# Shaping a minibinder against MG115

A tyrosine projects from the C-terminal helix of MG115, a protein of Mycoplasma genitalium, offering a binder both a broad ring and a hydroxyl. Around it lie leucines, several charged side chains and a strand lined with aromatic residues.

The target sequence is: MFANLIAEKLQKLQLSVATAESVTGGLLAHCLTSIDGASNYFNGGVIAYNNQVKINLLNVQSSTIANHGAVSSFCAREMAVGVKQKFQADVGIACSGIAGSKAVENKAIGLLFFCIIIGNKAYDFEFEMNQNNRKDNIELFTNKILESFHYLLTKLA

The binder has 90 residues and meets this site with its strands and loops. Its starting sequence is: MKIEKKDGKGLLALTYKTDDYEVVFYGESEKGKDKNPIYYVSLWRKDPNDPNGIGTEVASVSTSKPISEEEGVELVEKVAKLADEELAKQ

The predicted pose of the binder on its target:
């Protein structure tokens, strides 16, 4: 629903995008690249599925993970900063959350943090909804990120 | 209460704005291609110290249950009423 609209706006605005995904496992990048001409706006992404990758590849501070956990607004923001810089993109999008089958970090299944950075402005998001199914949660998280990105893009034009 | 409607390119958007917040509903338009759409209602709080800024999303709810345009209008009105009540407590 949102991927086509996002692609149109990115091309009109001439903005490039990079993604850093934990919980969504590559589904966000898949959705963004499902549109003909995606190479015009999609620079690349990282699947940062463990903490060492977040630290080493995206320059997430180890103290951020120690103090707040990987599933946190602070970690998601640092991932977004890191991937935007690494891919030299206008937009960085990053997410971290819990899709199932067990809670982690004393945080609930269905919790999602994501950050969208456009230029020099960062937008942090916290979303919580549990569909009691890992795959359904991943799809819901991905669609929520796309909805939020679309909304932000409507405010630029 | 005046709710702005935009309907095109497979997206129905219903928006209610005040100086303090914006409520937006997204749904599939009648011309949409998705047979199992996900519907979103989001509340954005504006920052009084950044009046040209987009603000912060403070609440979002989604559902895969089909929602008519009329139900979407009712939902936007309900969220706006709750936002007004919360602001009145401040």
């Amino acid at each position: 629903m949102f991927a086509n609209l996002i692609a149109e706006k990115l091309q009109k605005l001439q903005l490039s995008v990079a993604t850093a995904e934990s919980v969504t496992g590559g589904l966000l990048a898949h959705c963004l690249t499902s549109i003909d001409g995606a190479s015009n706006y999609f620079n690349g992404g990282v699947i940062a599925y463990n903490n060492q990758v977040k630290i080493n590849l995206l320059n997430v501070q180890s103290s951020t993970i120690a103090n707040h956990g990987a599933v946190s607004s602070f970690c998601a923001r640092e991932m977004a900063v890191g991937v935007k810089q690494k891919f030299q993109a206008d937009v960085g999008i990053a997410c971290s959350g819990i899709a199932g089958s067990k809670a982690v970090e004393n945080k609930a299944i269905g919790l999602l943090f994501f950050c969208i950075i456009i230029g020099n402005k960062a937008y942090d998001f916290e979303f919580e909804m549990n569909q009691n199914n890992r795959k359904d949660n991943i799809e819901l998280f991905t669609n929520k990120i796309l909805e939020s990105f679309h909304y932000l893009l409507t405010k630029l034009a | 209460m005046k709710i702005e409607k935009k309907d095109g390119k497979g997206l129905l958007a219903l928006t209610y704005k005040t100086d303090d917040y914006e409520v937006v509903f997204y749904g599939e338009s009648e011309k949409g291609k998705d047979k199992n759409p996900i519907y979103y209602v989001s509340l954005w709080r504006k920052d009084p110290n950044d009046p040209n800024g987009i603000g912060t999303e403070v609440a979002s709810v989604s559902t895969s249950k089909p929602i008519s345009e009329e139900e979407g209008v009712e939902l936007v009105e309900k969220v706006a009423k709750l936002a007004d009540e919360e602001l009145a407590k401040q």

All structures here are computed, and calculation rather than experiment decides whether a substitution strengthens binding, weakens it or leaves it alone.

## The strands facing the target helix

What does E57Q+V61T do on the binder's fifth strand? Binder E57 rests on target F125 and forms a salt bridge with K144, close to the like charge of E147, while binder V61 grazes target M129. The pair is predicted to diminish binding, though with some doubt, and the start remains the running best.

Q57 holds target K144 through a neutral hydrogen bond and leaves F125, while T61 still skims M129. The lost packing or the added polarity at position 61 may be responsible, but the two cannot be separated.

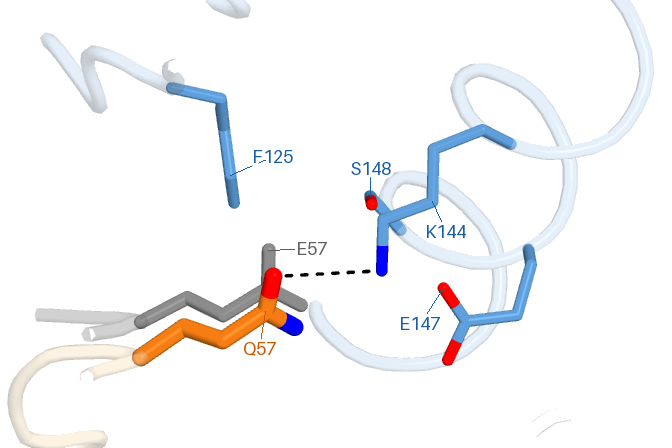
E57Q is shown with the old side chain in gray, the new one in orange, and target F125, K144, E147 and S148 in blue. These views use one predicted model apiece and draw its polar contacts as dashes; some don't hold up in repeat predictions, and the text doesn't count them.

How does Y40W+S60E fare? Binder Y40 lies against target F2, N143, K144 and E147 and hydrogen-bonds to the K144 backbone. Binder S60 touches target F127 and also bonds to K144. This combination is predicted to diminish binding sharply and is dropped.

The binder has no reliable placement, so its new contacts are unknown. Tryptophan may be too bulky here, or glutamate too long and acidic for the serine's niche.

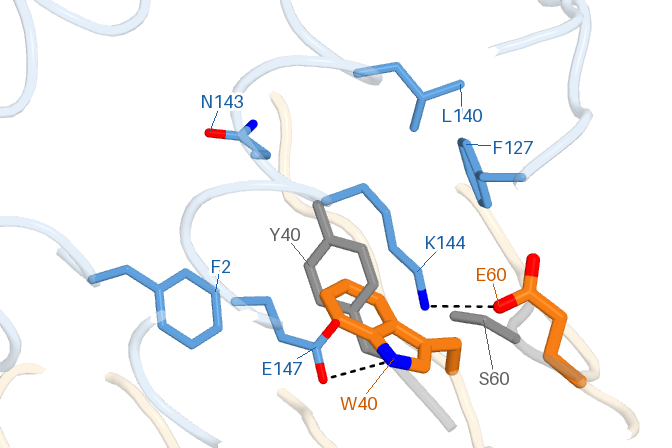
Y40W+S60E appears among target F2, F127, L140, N143, K144 and E147.

What about K9F+Y26I? In a loop, binder K9 touches target L5 and pairs with target E8. On the third strand, binder Y26 nestles among target F2, E147, H150 and Y151. Together the substitutions are predicted to diminish binding greatly, so the start stands.

Again the modelled pose is uncertain. Phenylalanine cannot make the salt bridge, and isoleucine lacks the reach of a ring that spans two helices, so either could account for the loss.

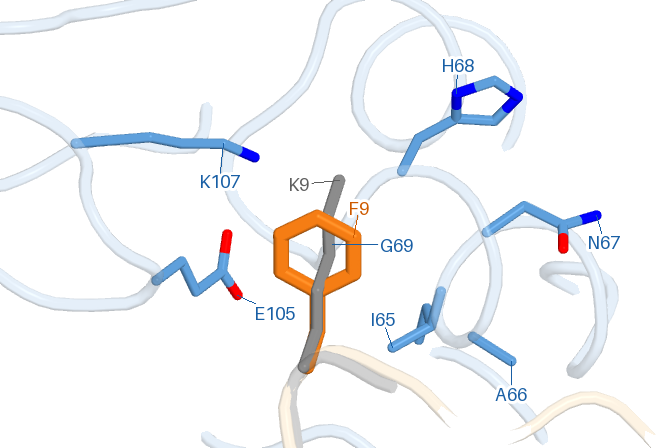
K9F is drawn near target I65, N67, H68, E105 and K107, with the earlier binder superimposed on the new pose.

What follows from S42R+W44Y on the fourth strand? Binder S42 brushes target K144 and E147, and binder W44 covers target F125, Y151 and L152. The design is predicted to diminish binding by a wide margin and is set aside.

No dependable pose emerges. Tyrosine would plausibly cover less of the hydrophobic patch, while arginine may force bulk and positive charge in beside target K144.

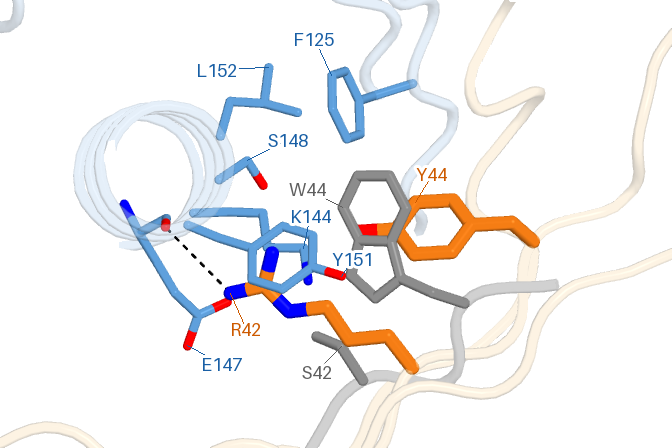
S42R+W44Y is shown with target F125, K144, E147, S148, Y151 and L152.

## The rim of the interface

What happens with S64K, where a binder loop serine has no lasting contact with the target? This single substitution is predicted to boost binding greatly, and the design becomes the running best.

K64 just reaches target Q131 and D136. A long, positive side chain near an aspartate suggests electrostatic attraction, although such faint contacts do not fully explain the size of the gain.

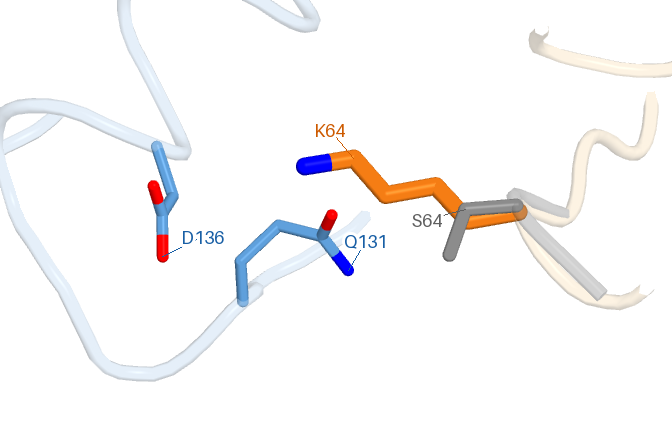
S64K is seen beside target Q131 and D136.

How does G8E+E28A compare? Binder G8, on the first strand, has no regular partner, and binder E28, on the third, only skims target M1. The pair is predicted to boost binding, and both substitutions join K64 in the running best.

Binder E8 now leans on target L5, forms a salt bridge with target K9 and hydrogen-bonds to H150, while A28 sits clear. Elsewhere, binder D50 and N52 bond to target Y123, and binder Y26 slips off Y151. The glutamate's new partners offer a likely explanation, but the alanine may contribute too.

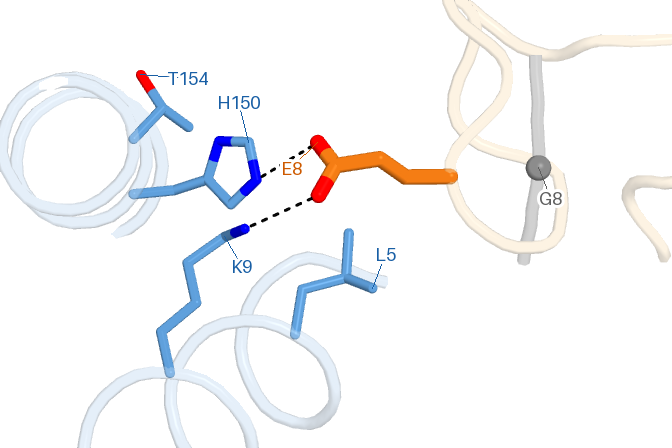
G8E is pictured with target L5, K9, H150 and T154.

## The central strands and neighboring loops

Where does Y40S+E57Q lead? In the running best, binder Y40 contacts target F2, K144 and E147 and bonds to the N143 backbone, while binder E57 meets F125 and pairs with K144. Predicted binding is about unchanged, so the design is not adopted.

S40 hydrogen-bonds to target E147, and Q57 stays on F125 while bonding to K144. Binder D47 and K64 gain salt bridges to target K121 and D136, respectively, but hydrogen bonds to target H150 disappear. Gains and losses may cancel, and the ring at position 40 appears dispensable.

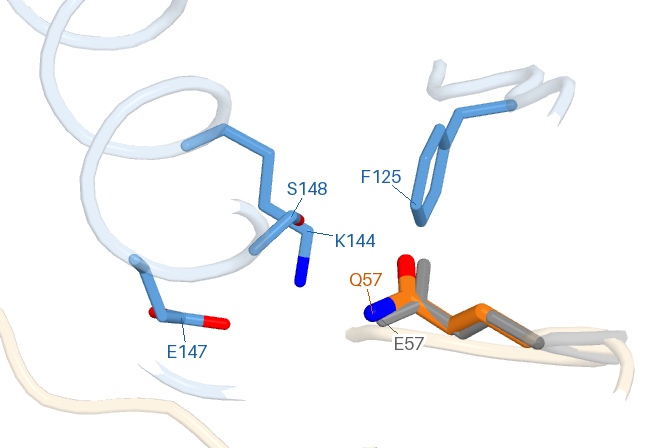
E57Q is displayed against target F125, K144, E147 and S148.

What is the effect of I54F, in a binder loop that tucks against target Y123, L152 and K155? On its own, it is predicted to diminish binding severely, and isoleucine stays.

F54 keeps those neighbors and adds target L156. Other contacts shift both ways: binder D50, for instance, trades its bond to target Y123 for a salt bridge with K121, and binder L11 leaves target M1. The larger ring may push the binder into a poorer seating, though the contacts alone do not explain so steep a fall.

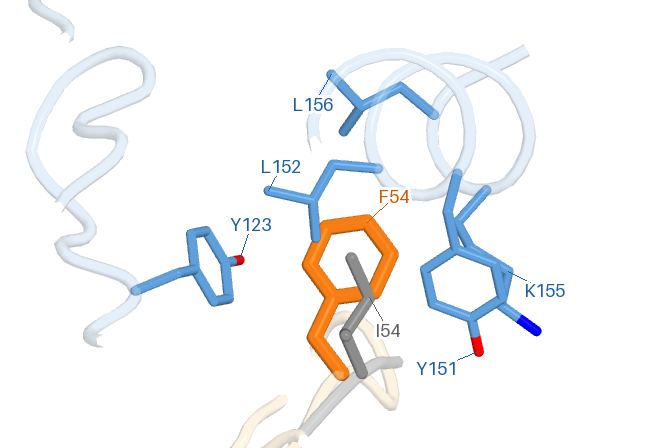
I54F is shown amid target Y123, Y151, L152, K155 and L156.

And Y40S+K46L, both on the fourth strand? Binder Y40 still lies across target F2, K144 and E147, whereas binder K46 makes no persistent contact. This design is predicted to boost binding slightly, and both substitutions carry forward.

S40 again bonds to target E147, and L46 lightly meets Y151, while binder N52 loses its bond to target Y123. Leucine may suit the edge of that hydrophobic patch better than lysine, but neither substitution is tested alone.

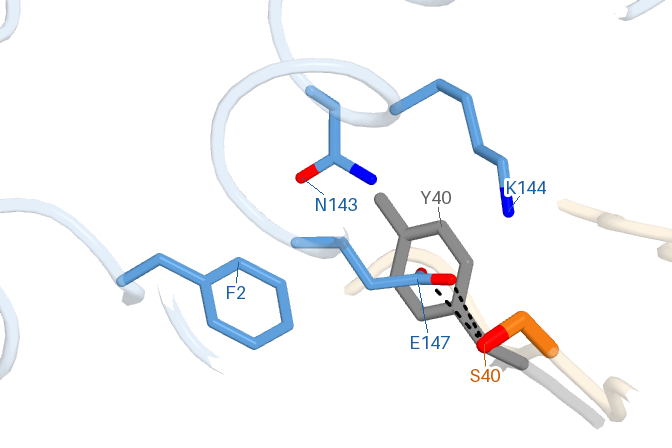
Y40S appears with target F2, N143, K144 and E147.

What comes of K35F+E57N? Binder K35 sits in a loop without a stable partner, and binder E57 engages target F125 and K144. The substitutions are predicted to leave binding much as it is, and the running best holds.

F35 settles on target M1. N57 retains F125 without the salt bridge, and binder S62 picks up a hydrogen bond to target K144. The charge at position 57 may be worth little overall, since attraction to target K144 comes with repulsion from E147.

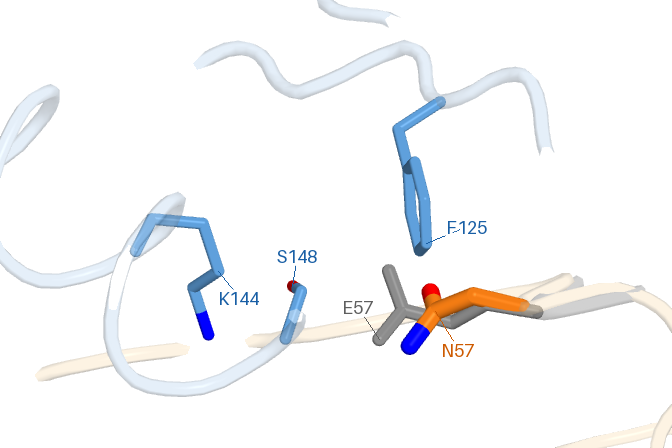
E57N is drawn next to target F125, K144 and S148.

How do the loop substitutions P37D+D50M perform? Binder P37 grazes target M1, and binder D50 hydrogen-bonds to target Y123. They are predicted to diminish binding, and neither is kept.

D37 finds no consistent partner, and M50 gives up the hydrogen bond to lie along target K121. Binder N52 moves from target L156 to the K155 backbone. Losing either proline's rigidity or aspartate's polar contact could be the cost.

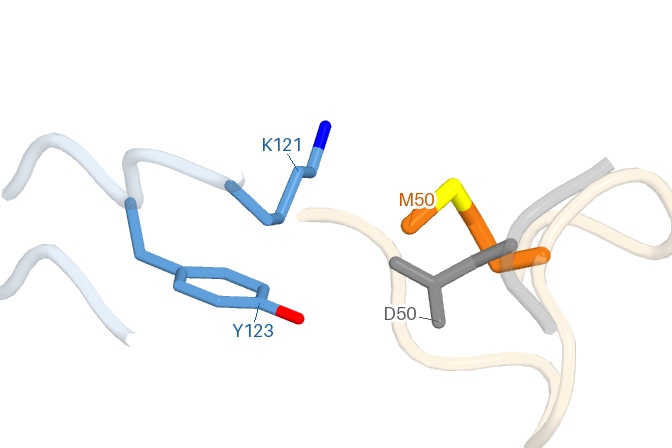
D50M is shown alongside target K121 and Y123.

## The target's aromatic residues and nearby methionine

What does Y26M+S42W bring? Binder Y26 presses against target F2, E147 and H150 and hydrogen-bonds to that histidine, while binder S42 just meets K144 and E147. The exchange is predicted to diminish binding, leaving the running best in place.

M26 contacts target E147, H150 and Y151 but loses F2 and the hydrogen bond. W42 spreads over target E147, S148 and Y151, while binder E22 loses its packing against Y151 and binder I38 leaves L140 and N143. The tyrosine may be missed, or the tryptophan may wedge the surfaces apart.

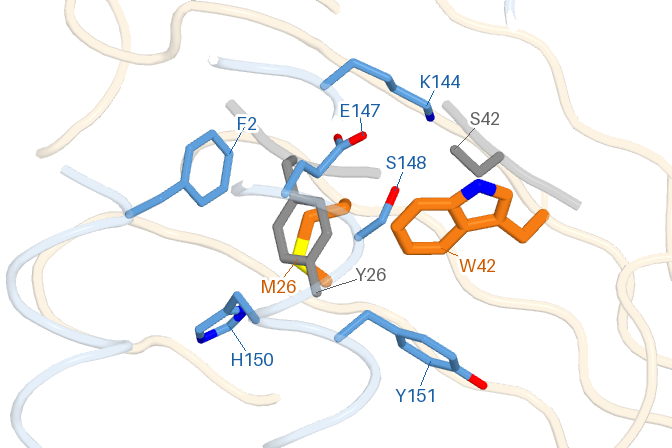
Y26M+S42W is seen with target F2, K144, E147, S148, H150 and Y151.

What about V61F alone, at the binder valine that skims target M129? Binding is predicted to hold roughly steady, so valine remains.

F61 makes fuller contact with M129, and polar contacts appear elsewhere, including a salt bridge from binder K64 to target E139. Why these bring no benefit is unclear from the contacts.

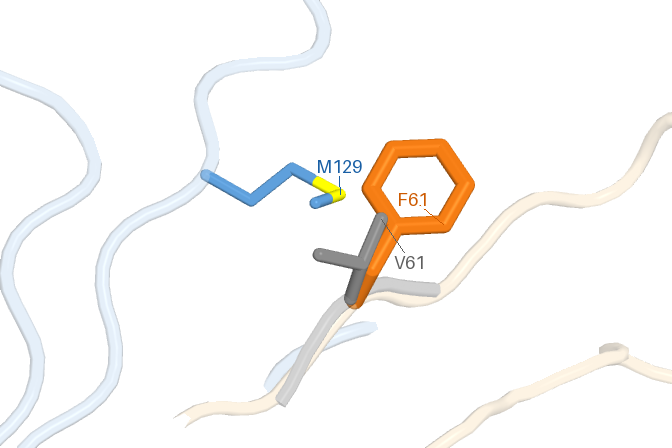
V61F is pictured beside target M129.

How does E57L+V61F turn out? Binder E57 touches target F125 and pairs with K144, and binder V61 sits at the fringe of M129. The combination is predicted to preserve binding at about the same level and is not taken up.

L57 rests on target F125 and F61 on M129, while binder S62 bonds to target K144. Since V61F alone is also neutral, leucine seems an adequate stand-in for glutamate, perhaps because it keeps the F125 contact.

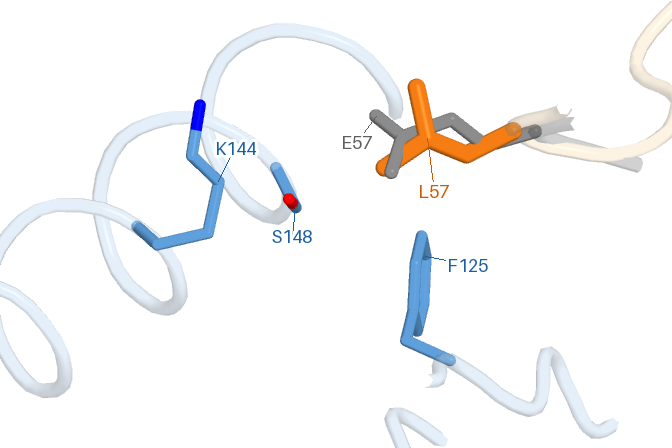
E57L is displayed with target F125, K144 and S148.

## The interface as a whole

The best design overall carries G8E+E28A+Y40S+K46L+S64K, which together are predicted to boost binding greatly over the start. Its interface is modelled with confidence and includes a salt bridge from binder K64 to target D136.

Its sequence is: MKIEKKDEKGLLALTYKTDDYEVVFYGASEKGKDKNPIYSVSLWRLDPNDPNGIGTEVASVSTKKPISEEEGVELVEKVAKLADEELAKQ

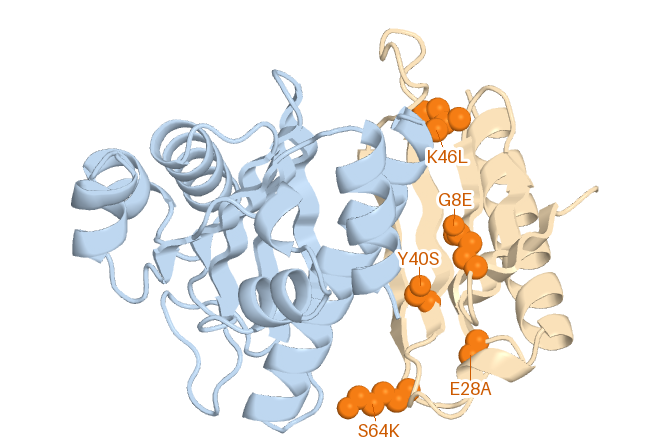
The whole complex shows the target in pale blue and the binder in pale orange, with orange spheres marking side chains that differ from the start.

The predictions favor an aromatic and hydrophobic center, with binder Y26 against target F2 and H150, W44 over F125, Y151 and L152, and I54 beside Y123. The evidence for Y26 and W44 comes only from paired substitutions. Binder L11 covers the target's N-terminus, and binder E22 and V24 meet Y151, though none of these is varied.

At the rim, they favor complementary charge, most clearly a lysine at binder position 64 near target D136, and probably a glutamate at position 8 near target K9. Serine suffices at binder position 40, and position 57 accepts varied side chains in designs that keep the contact with target F125.

They argue most directly against phenylalanine at binder position 54. Paired substitutions also counsel against bulky residues at 42, tryptophan at 40 with glutamate at 60, and replacing P37 and D50 together. On this surface, the predictions reward matching charges at the edge more than adding bulk in the middle.